Student: What is the target, and where does the binder sit?

Tutor: It is a DUF4258 domain-containing protein from Burkholderiales. The binder, a nanobody, covers a patch of strands, loops and helices where aromatic side chains lie among charged ones. Every structure and outcome here is computed, and none is measured in a lab.

Student: The target sequence is: MNDANMLRIIRDLAKKTENVFIESHAKKRMRQRNITRTQVYACLLKGVIDESAHENIRGNWKCTLRHHHAGDLIRVTAAIEKDDNGDWIAVVTVF

The starting nanobody, numbered sequentially like the target, is: QVQLQESGGGLVQAGGSLRLSCAASERGRFPFSMGWFRQGPGKEREFAAAIDPNGDSIYYADSVKGRFTISRDNDKNTVYLQMNSLKPDDTAVYYCAALRRGVSALYFTESNIQYWGQGTQVTVSS

Computed backbone of the complex, before any changes:
């Protein structure tokens, strides 16, 4: 999967926040860095590739997006996950 | 293969409180909108409360609004229903449910349910 397709899929999925699942580690980082869910969603919807799409050992595609939101630079590492009910976004970490 | 297991039901006096829990058997992530239906004696099953996967959107039936609070802990894949100021009319079997993935908690209807719990009895005595 190339970066352009990865970004398109992420943006389509993130239009509905019920397709986005923020993992425990990402939640911890959000508290530590005072990053809001609004900023994370904005990064998924409007961000640009910061670390290129790559497939992990489990076959799931990951990338890192970056976005300036309200003066803050936000980076989100997201994976596209698949199950019998369709695709969804796992937010793995933020920084 | 996902199982939803309710707990916390029982007998309580009117005006009292109970907290229901519903744990999904999935060890990993459980990215589903979840919520509760209830069915009183001789009544149709009705919506009570629903919550999206990250807690951004929460919906209540008018009959429970202000008295019931839904929440979730995604580290435990568990949804909770805190029930305060209980009335005899709240007597029902409470069913935990999860929507098909990608469906908003706003559309928490039986036709959209992917997983059902077995139900837990709540009885409110006067």
């Amino acid at each position: 999967m190339n970066d352009a397709n990865m970004l398109r899929i992420i943006r389509d999925l993130a239009k509905k926040t019920e397709n986005v699942f923020i993992e425990s580690h990402a939640k911890k980082r959000m508290r530590q860095r005072n990053i809001t869910r609004t900023q994370v969603y904005a990064c998924l919807l409007k961000g640009v590739i910061d670390e290129s799409a790559h497939e992990n050992i489990r076959g799931n595609w990951k990338c890192t997006l970056r976005h300036h939101h309200a003066g803050d630079l936000i980076r989100v590492t997201a994976a596209i996950e698949k199950d019998d009910n369709g695709d969804w976004i796992a937010v793995v970490t933020v920084f | 293969q996902v199982q939803l297991q309710e707990s916390g039901g029982g007998l309580v006096q009117a005006g009292g409180s109970l907290r229901l829990s519903c744990a999904a058997s999935e060890r990993g992530r459980f990215p589903f909108s979840m919520g509760w239906f209830r069915q009183g004696p001789g009544k149709e099953r009705e919506f009570a409360a629903a919550i999206d996967p990250n807690g951004d959107s929460i919906y209540y039936a008018d009959s429970v609004k202000g008295r019931f609070t839904i929440s979730r802990d995604n580290d435990k894949n568990t949804v909770y229903l805190q029930m305060n100021s209980l009335k005899p009319d709240d007597t029902a079997v409470y069913y935990c449910a999860a929507l098909r993935r990608g469906v908003s908690a706003l559309y928490f209807t039986e036709s959209n349910i992917q997983y059902w719990g077995q139900g837990t009895q709540v009885t409110v005595s006067s």

It is our first template, the best design so far. The binder's Gln114, in CDR3, grazes the target's Asn85. Does Q114A make a stronger partner?

Tutor: No, a weaker one is predicted, with no reliable pose. So faint a contact hardly explains the loss.

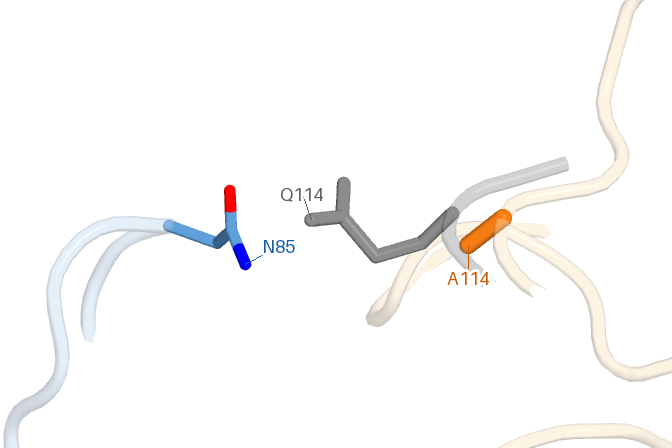
Q114A near target Asn85, with the old side chain gray, the new one orange and target residues blue. Here and below, any dashes link polar atoms that lie close in one sampled model; the description keeps to bonds found in a majority of the models.

Student: Arg29, in CDR1, lies against the target's Phe21 and Trp88 and forms salt bridges with Glu23 and Glu81, though target Arg58 is close. Claim: R29L binds better. Agree?

Tutor: Disagree; it is predicted to bind worse, and its placement is uncertain. Leucine could suit the rings, but it offers the glutamates no countercharge.

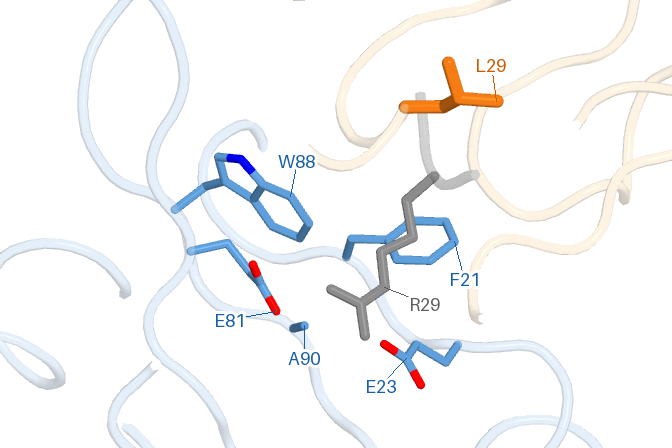
R29L with target Phe21, Glu23, Glu81 and Trp88.

Student: Asn54, in CDR2, hydrogen-bonds to the target's Tyr41 and the backbone of Val20 and Ile22, and rests on Ile22. Should I expect N54T to leave binding intact?

Tutor: Expect a change for the worse, with no dependable pose. Threonine's shorter, branched side chain probably cannot reproduce the amide's bonds.

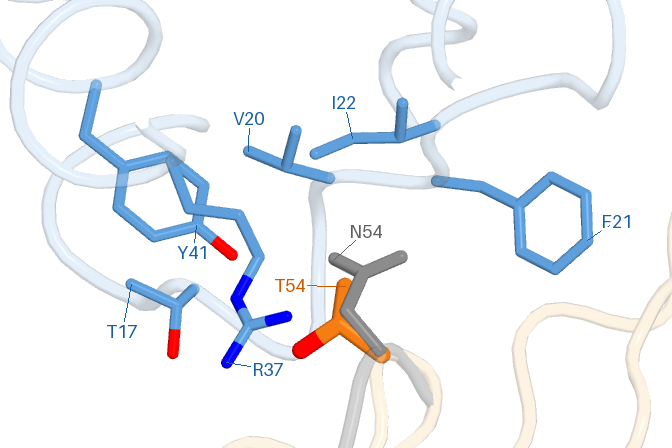
N54T, overlaid on the earlier pose, with target Val20, Ile22 and Tyr41.

Student: Ala105, in CDR3, has no steady target contact. Is A105P likely to reinforce the interaction?

Tutor: Yes, the prediction is reinforced binding, so this becomes the template. Proline makes no steady contact either. Elsewhere, binder Asp52 gains a hydrogen bond to target Thr17 and Arg29 settles against Glu81, while Arg101 loses its bonds to the backbone of Gly86 and Asp87. Proline may stiffen the loop in a useful shape.

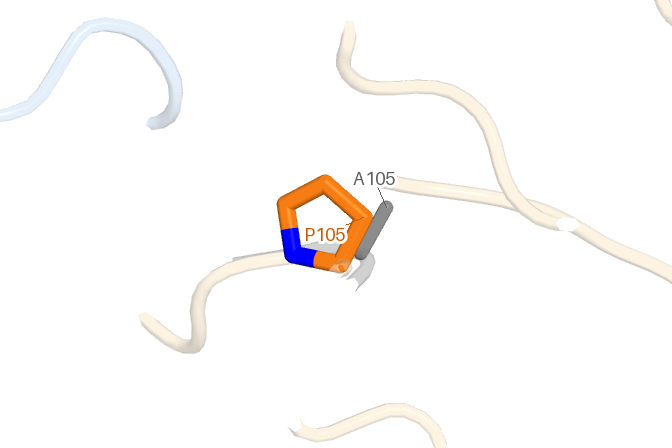
A105P, with no target residue near enough to draw.

Student: Ser57, in CDR2, only brushes the target's Thr17. Is S57K a gain or a loss?

Tutor: A predicted gain, and we carry it forward. Lysine lies along target Glu18 and forms a salt bridge, plausibly because it has the reach and charge that serine lacks. Binder Ser104 also hydrogen-bonds to Glu18, and the Gly102 backbone to Lys16, although Asp52 now sits near Glu18's like charge.

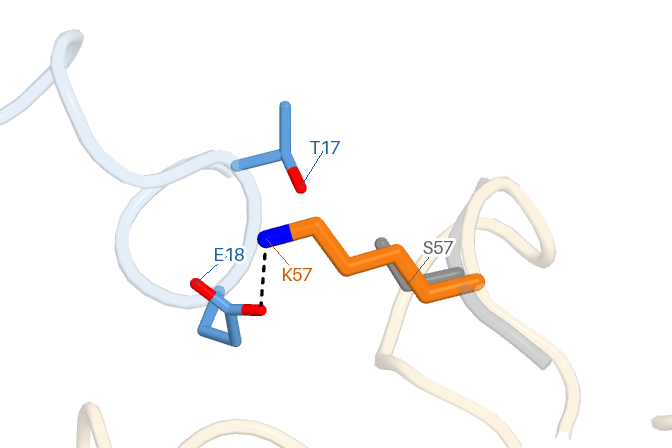
S57K with target Thr17 and Glu18.

Student: Back to Asn54 and its bonds to Tyr41 and the target backbone. Does N54D give a stronger partner?

Tutor: No, a far weaker one in the model, without a convincing pose. Aspartate has nearly the same shape but cannot donate a side-chain hydrogen bond, which the target backbone probably needs.

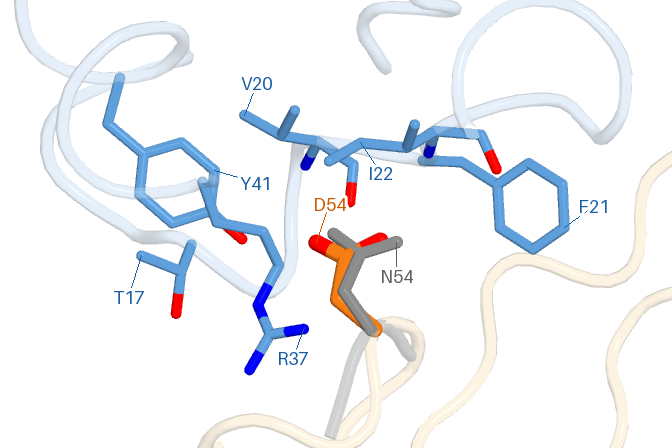
N54D, overlaid on the earlier pose, with target Val20, Ile22 and Tyr41.

Student: Arg29 still pairs with Glu23 and Glu81 beside the aromatic rings. I claim R29K binds better than the template.

Tutor: Disagree; the prediction is about equal, so arginine stays. Lysine retains the salt bridges and the contact with Phe21 and Trp88, suggesting that either positive side chain serves. Binder Tyr115 gains a hydrogen bond to Asn85, while Asp52 loses its bond to Thr17.

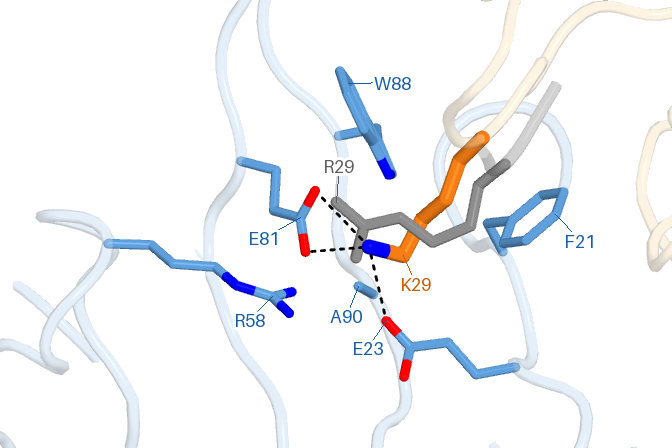
R29K with target Phe21, Glu23, Glu81 and Trp88.

Student: Phe32, in CDR1, rests on target Asn85, and Pro53, in CDR2, on Glu18. Do F32Y and P53L together change binding?

Tutor: They change it for the better, as modelled, and both enter the template. Tyr32 hydrogen-bonds to Asn85, and Leu53 reaches Phe21 as well as Glu18. Lys57 gains a bond to Thr17 and Tyr115 to Asn85. Asp52 no longer engages Thr17 or crowds Glu18, and Asn54 lets go of Tyr41. Both the hydroxyl and the added hydrophobic contact could help; this round cannot separate them.

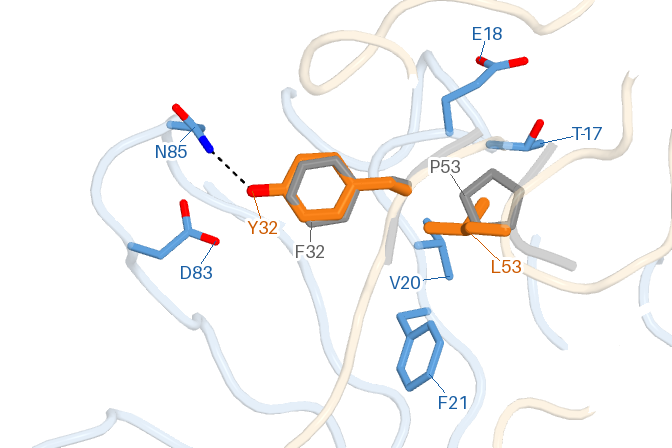
F32Y and P53L with target Glu18, Phe21 and Asn85.

Student: Pro31, in CDR1, sits against target Phe21 and Trp88, while Pro105 grazes Glu18. Is P31S with P105T likely to reinforce binding?

Tutor: No, it is predicted to be badly undermined. The new residues touch the same partners, and contacts elsewhere are traded: Tyr32 gains a bond to Asp83, for example, and Lys57 loses Thr17. That explains little. Removing the prolines may loosen the loops, but neither mutation can be singled out.

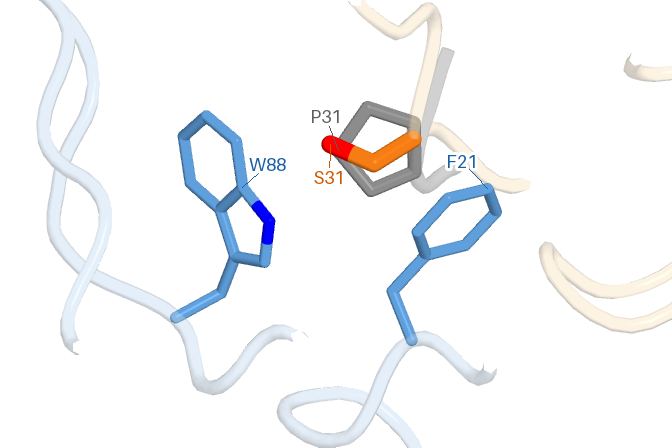
P31S with target Phe21 and Trp88.

Student: What about P31Y with G102N, gain or loss? Pro31 has those same rings, and Gly102, in CDR3, lightly touches target Lys16, Glu18 and Asn19.

Tutor: Seemingly a large loss, with no trustworthy pose predicted. Tyrosine may be too bulky, or the loop may need glycine's flexibility, or both.

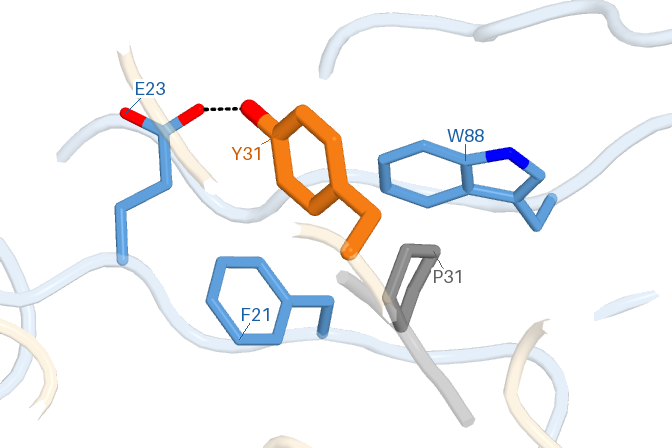
P31Y with target Phe21, Glu23 and Trp88.

Student: In the present template, Arg29 contacts Phe21 and forms salt bridges with Glu23 and Glu81. Does R29K make a stronger partner here?

Tutor: Yes, a stronger one is predicted, and lysine joins the template. It keeps the same contacts, while Tyr32 gains a hydrogen bond to target Asp83. The mutation was neutral before F32Y and P53L, so its value seems to depend on the surroundings, perhaps through that tyrosine.

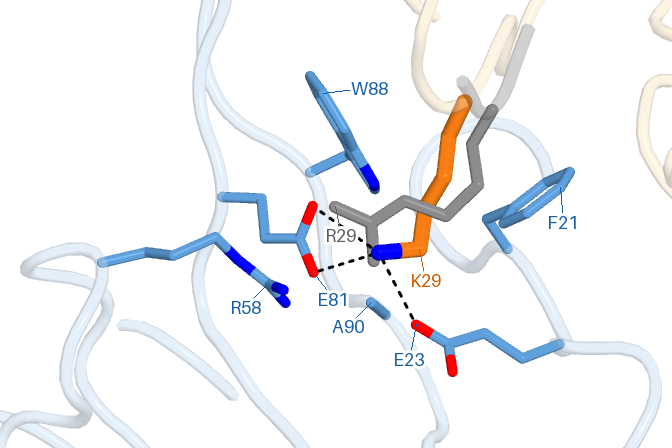
R29K with target Phe21, Glu23 and Glu81.

Student: Asn54 still rests on Ile22 and bonds to the backbone of Val20 and Ile22, and its own backbone bonds to target Lys27. Claim: N54L binds better.

Tutor: Disagree; it is computed to bind far worse, with no settled pose. Leucine has similar bulk but no polar group. Like threonine and aspartate, it lacks the amide that this backbone appears to require.

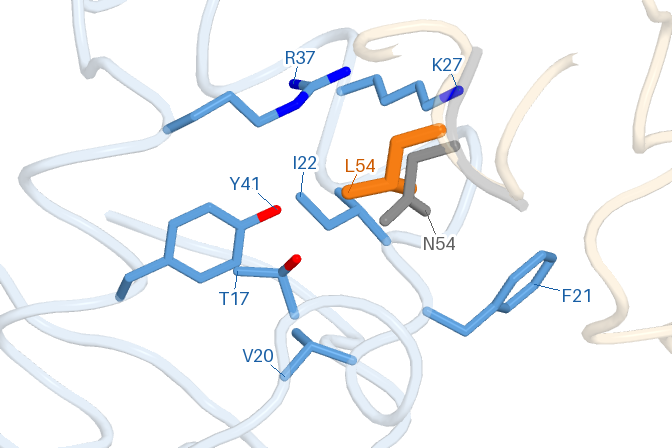
N54L, overlaid on the earlier pose, with target Val20, Ile22 and Lys27.

Student: Leu53 lies against target Glu18 and Phe21. Should L53K leave binding intact?

Tutor: No, the prediction is much worse, and the pose is unreliable. Although Glu18 is nearby, Lys57 already pairs with it, and a charge probably sits poorly against Phe21.

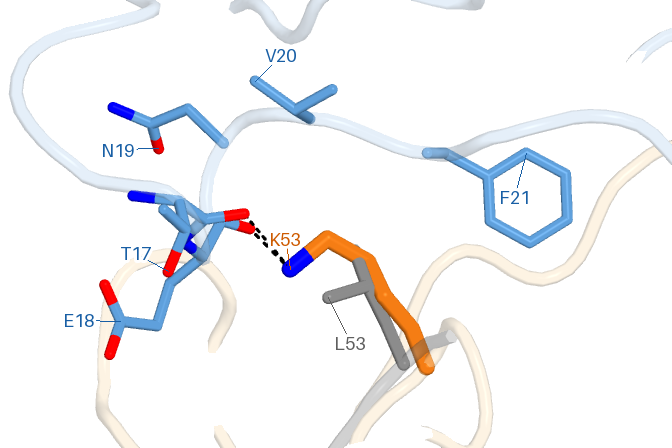
L53K with target Glu18 and Phe21.

Student: Gln114 now rests on target Asn85. Is Q114R likely to reinforce the interaction?

Tutor: It is predicted to leave it as is, so glutamine stays. Arginine keeps that contact and adds a hydrogen bond, and Tyr32 also leans on Asn85. Given the alanine result, a long polar side chain may be all this position needs.

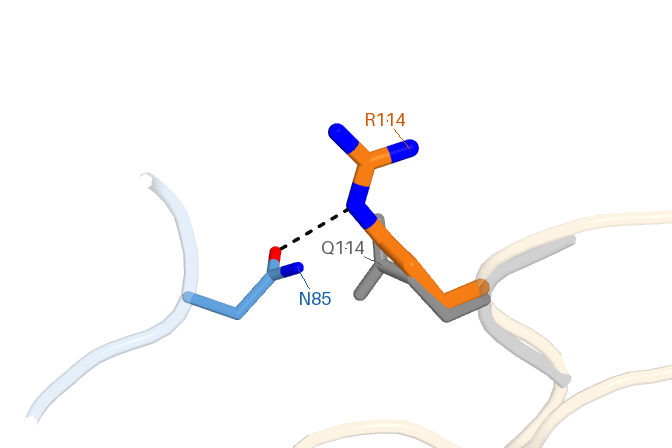
Q114R with target Asn85.

Student: Pro31 meets Phe21 and Trp88, and Asn54 holds the backbone of Val20 and Ile22. How do you judge P31N with N54D?

Tutor: As a heavy predicted loss, with no credible pose. N54D was already very damaging alone in an earlier template, so we learn little about Asn31.

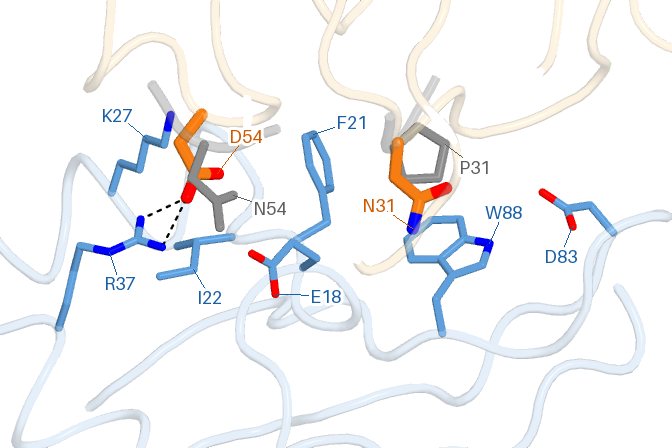
P31N and N54D with target Phe21, Ile22 and Trp88.

Student: Returning to Leu53, against Glu18 and Phe21, does L53I give a stronger partner?

Tutor: No, the model gives a weaker one. Isoleucine keeps Phe21 but loses Glu18. Branching closer to the backbone probably stops it spanning both, so shape seems to matter along with hydrophobicity.

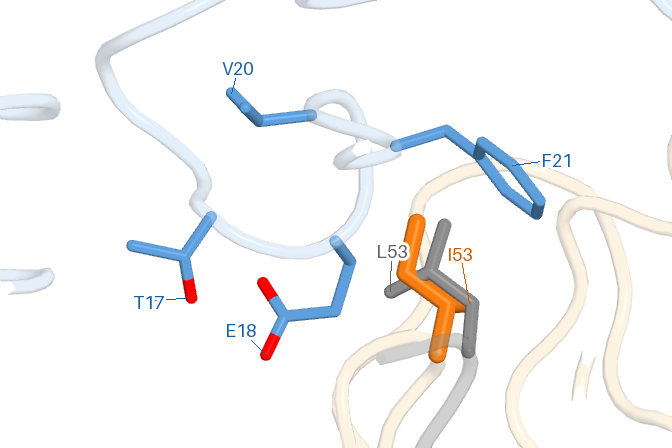
L53I with target Glu18 and Phe21.

Student: Ser104, in CDR3, lies against target Glu18. I claim S104T binds better.

Tutor: Disagree; they are predicted to be about equal, and serine stays. Threonine makes the same contact, and its extra methyl apparently adds nothing.

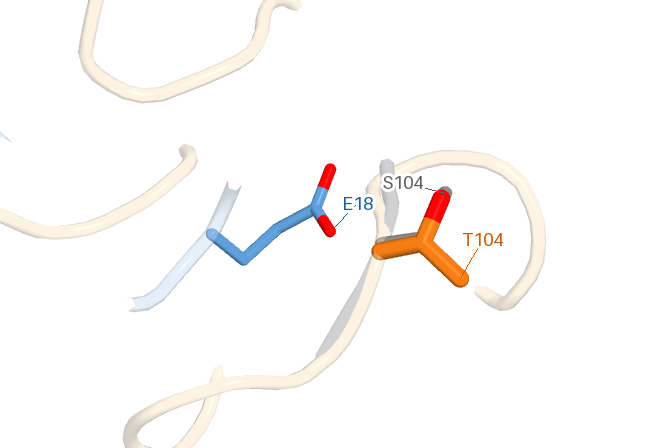
S104T with target Glu18.

Student: Next to that serine on Glu18, binder Val103 just grazes the same glutamate. Do V103R and S104H together change binding?

Tutor: Yes, very much for the worse in the prediction. Arg103 still only grazes Glu18, with no salt bridge, and His104 rests on it as serine did. The contacts do not explain the drop, though either larger side chain might disturb the loop.

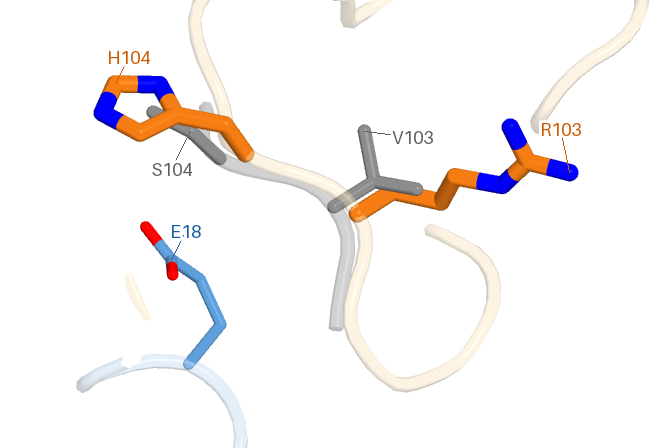
V103R and S104H with target Glu18.

Student: Which design is best overall?

Tutor: The template carrying R29K, F32Y, P53L, S57K and A105P. It is predicted to bind far better than the start, with a confidently modelled interface: QVQLQESGGGLVQAGGSLRLSCAASERGKFPYSMGWFRQGPGKEREFAAAIDLNGDKIYYADSVKGRFTISRDNDKNTVYLQMNSLKPDDTAVYYCAALRRGVSPLYFTESNIQYWGQGTQVTVSS

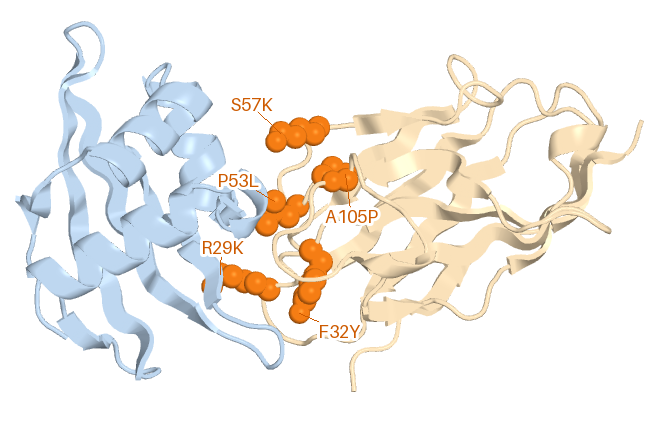
The final complex, with the target pale blue, the binder pale orange and the changed side chains as orange spheres.

Student: So what does this target want from a binder?

Tutor: The predictions favor an amide, Asn54, against the target backbone at Val20 and Ile22, and positive charges facing its glutamates: Lys29 for Glu23 and Glu81, Lys57 for Glu18. They favor Leu53 and Pro31 over Phe21, with Pro31 also on Trp88, though Pro31 is never varied alone. Around Asp83 and Asn85 they favor polar partners such as Tyr32 and a long side chain at 114. The salt bridges from binder Asp56 to Arg37 and Arg101 to Asp83 persist but are untested. In CDR3, Pro105 is favored, and serine or threonine suits 104.

They disfavor losing the amide at 54 or the charge at 29, putting lysine or isoleucine at 53, trimming 114 to alanine, and enlarging 103 and 104 together.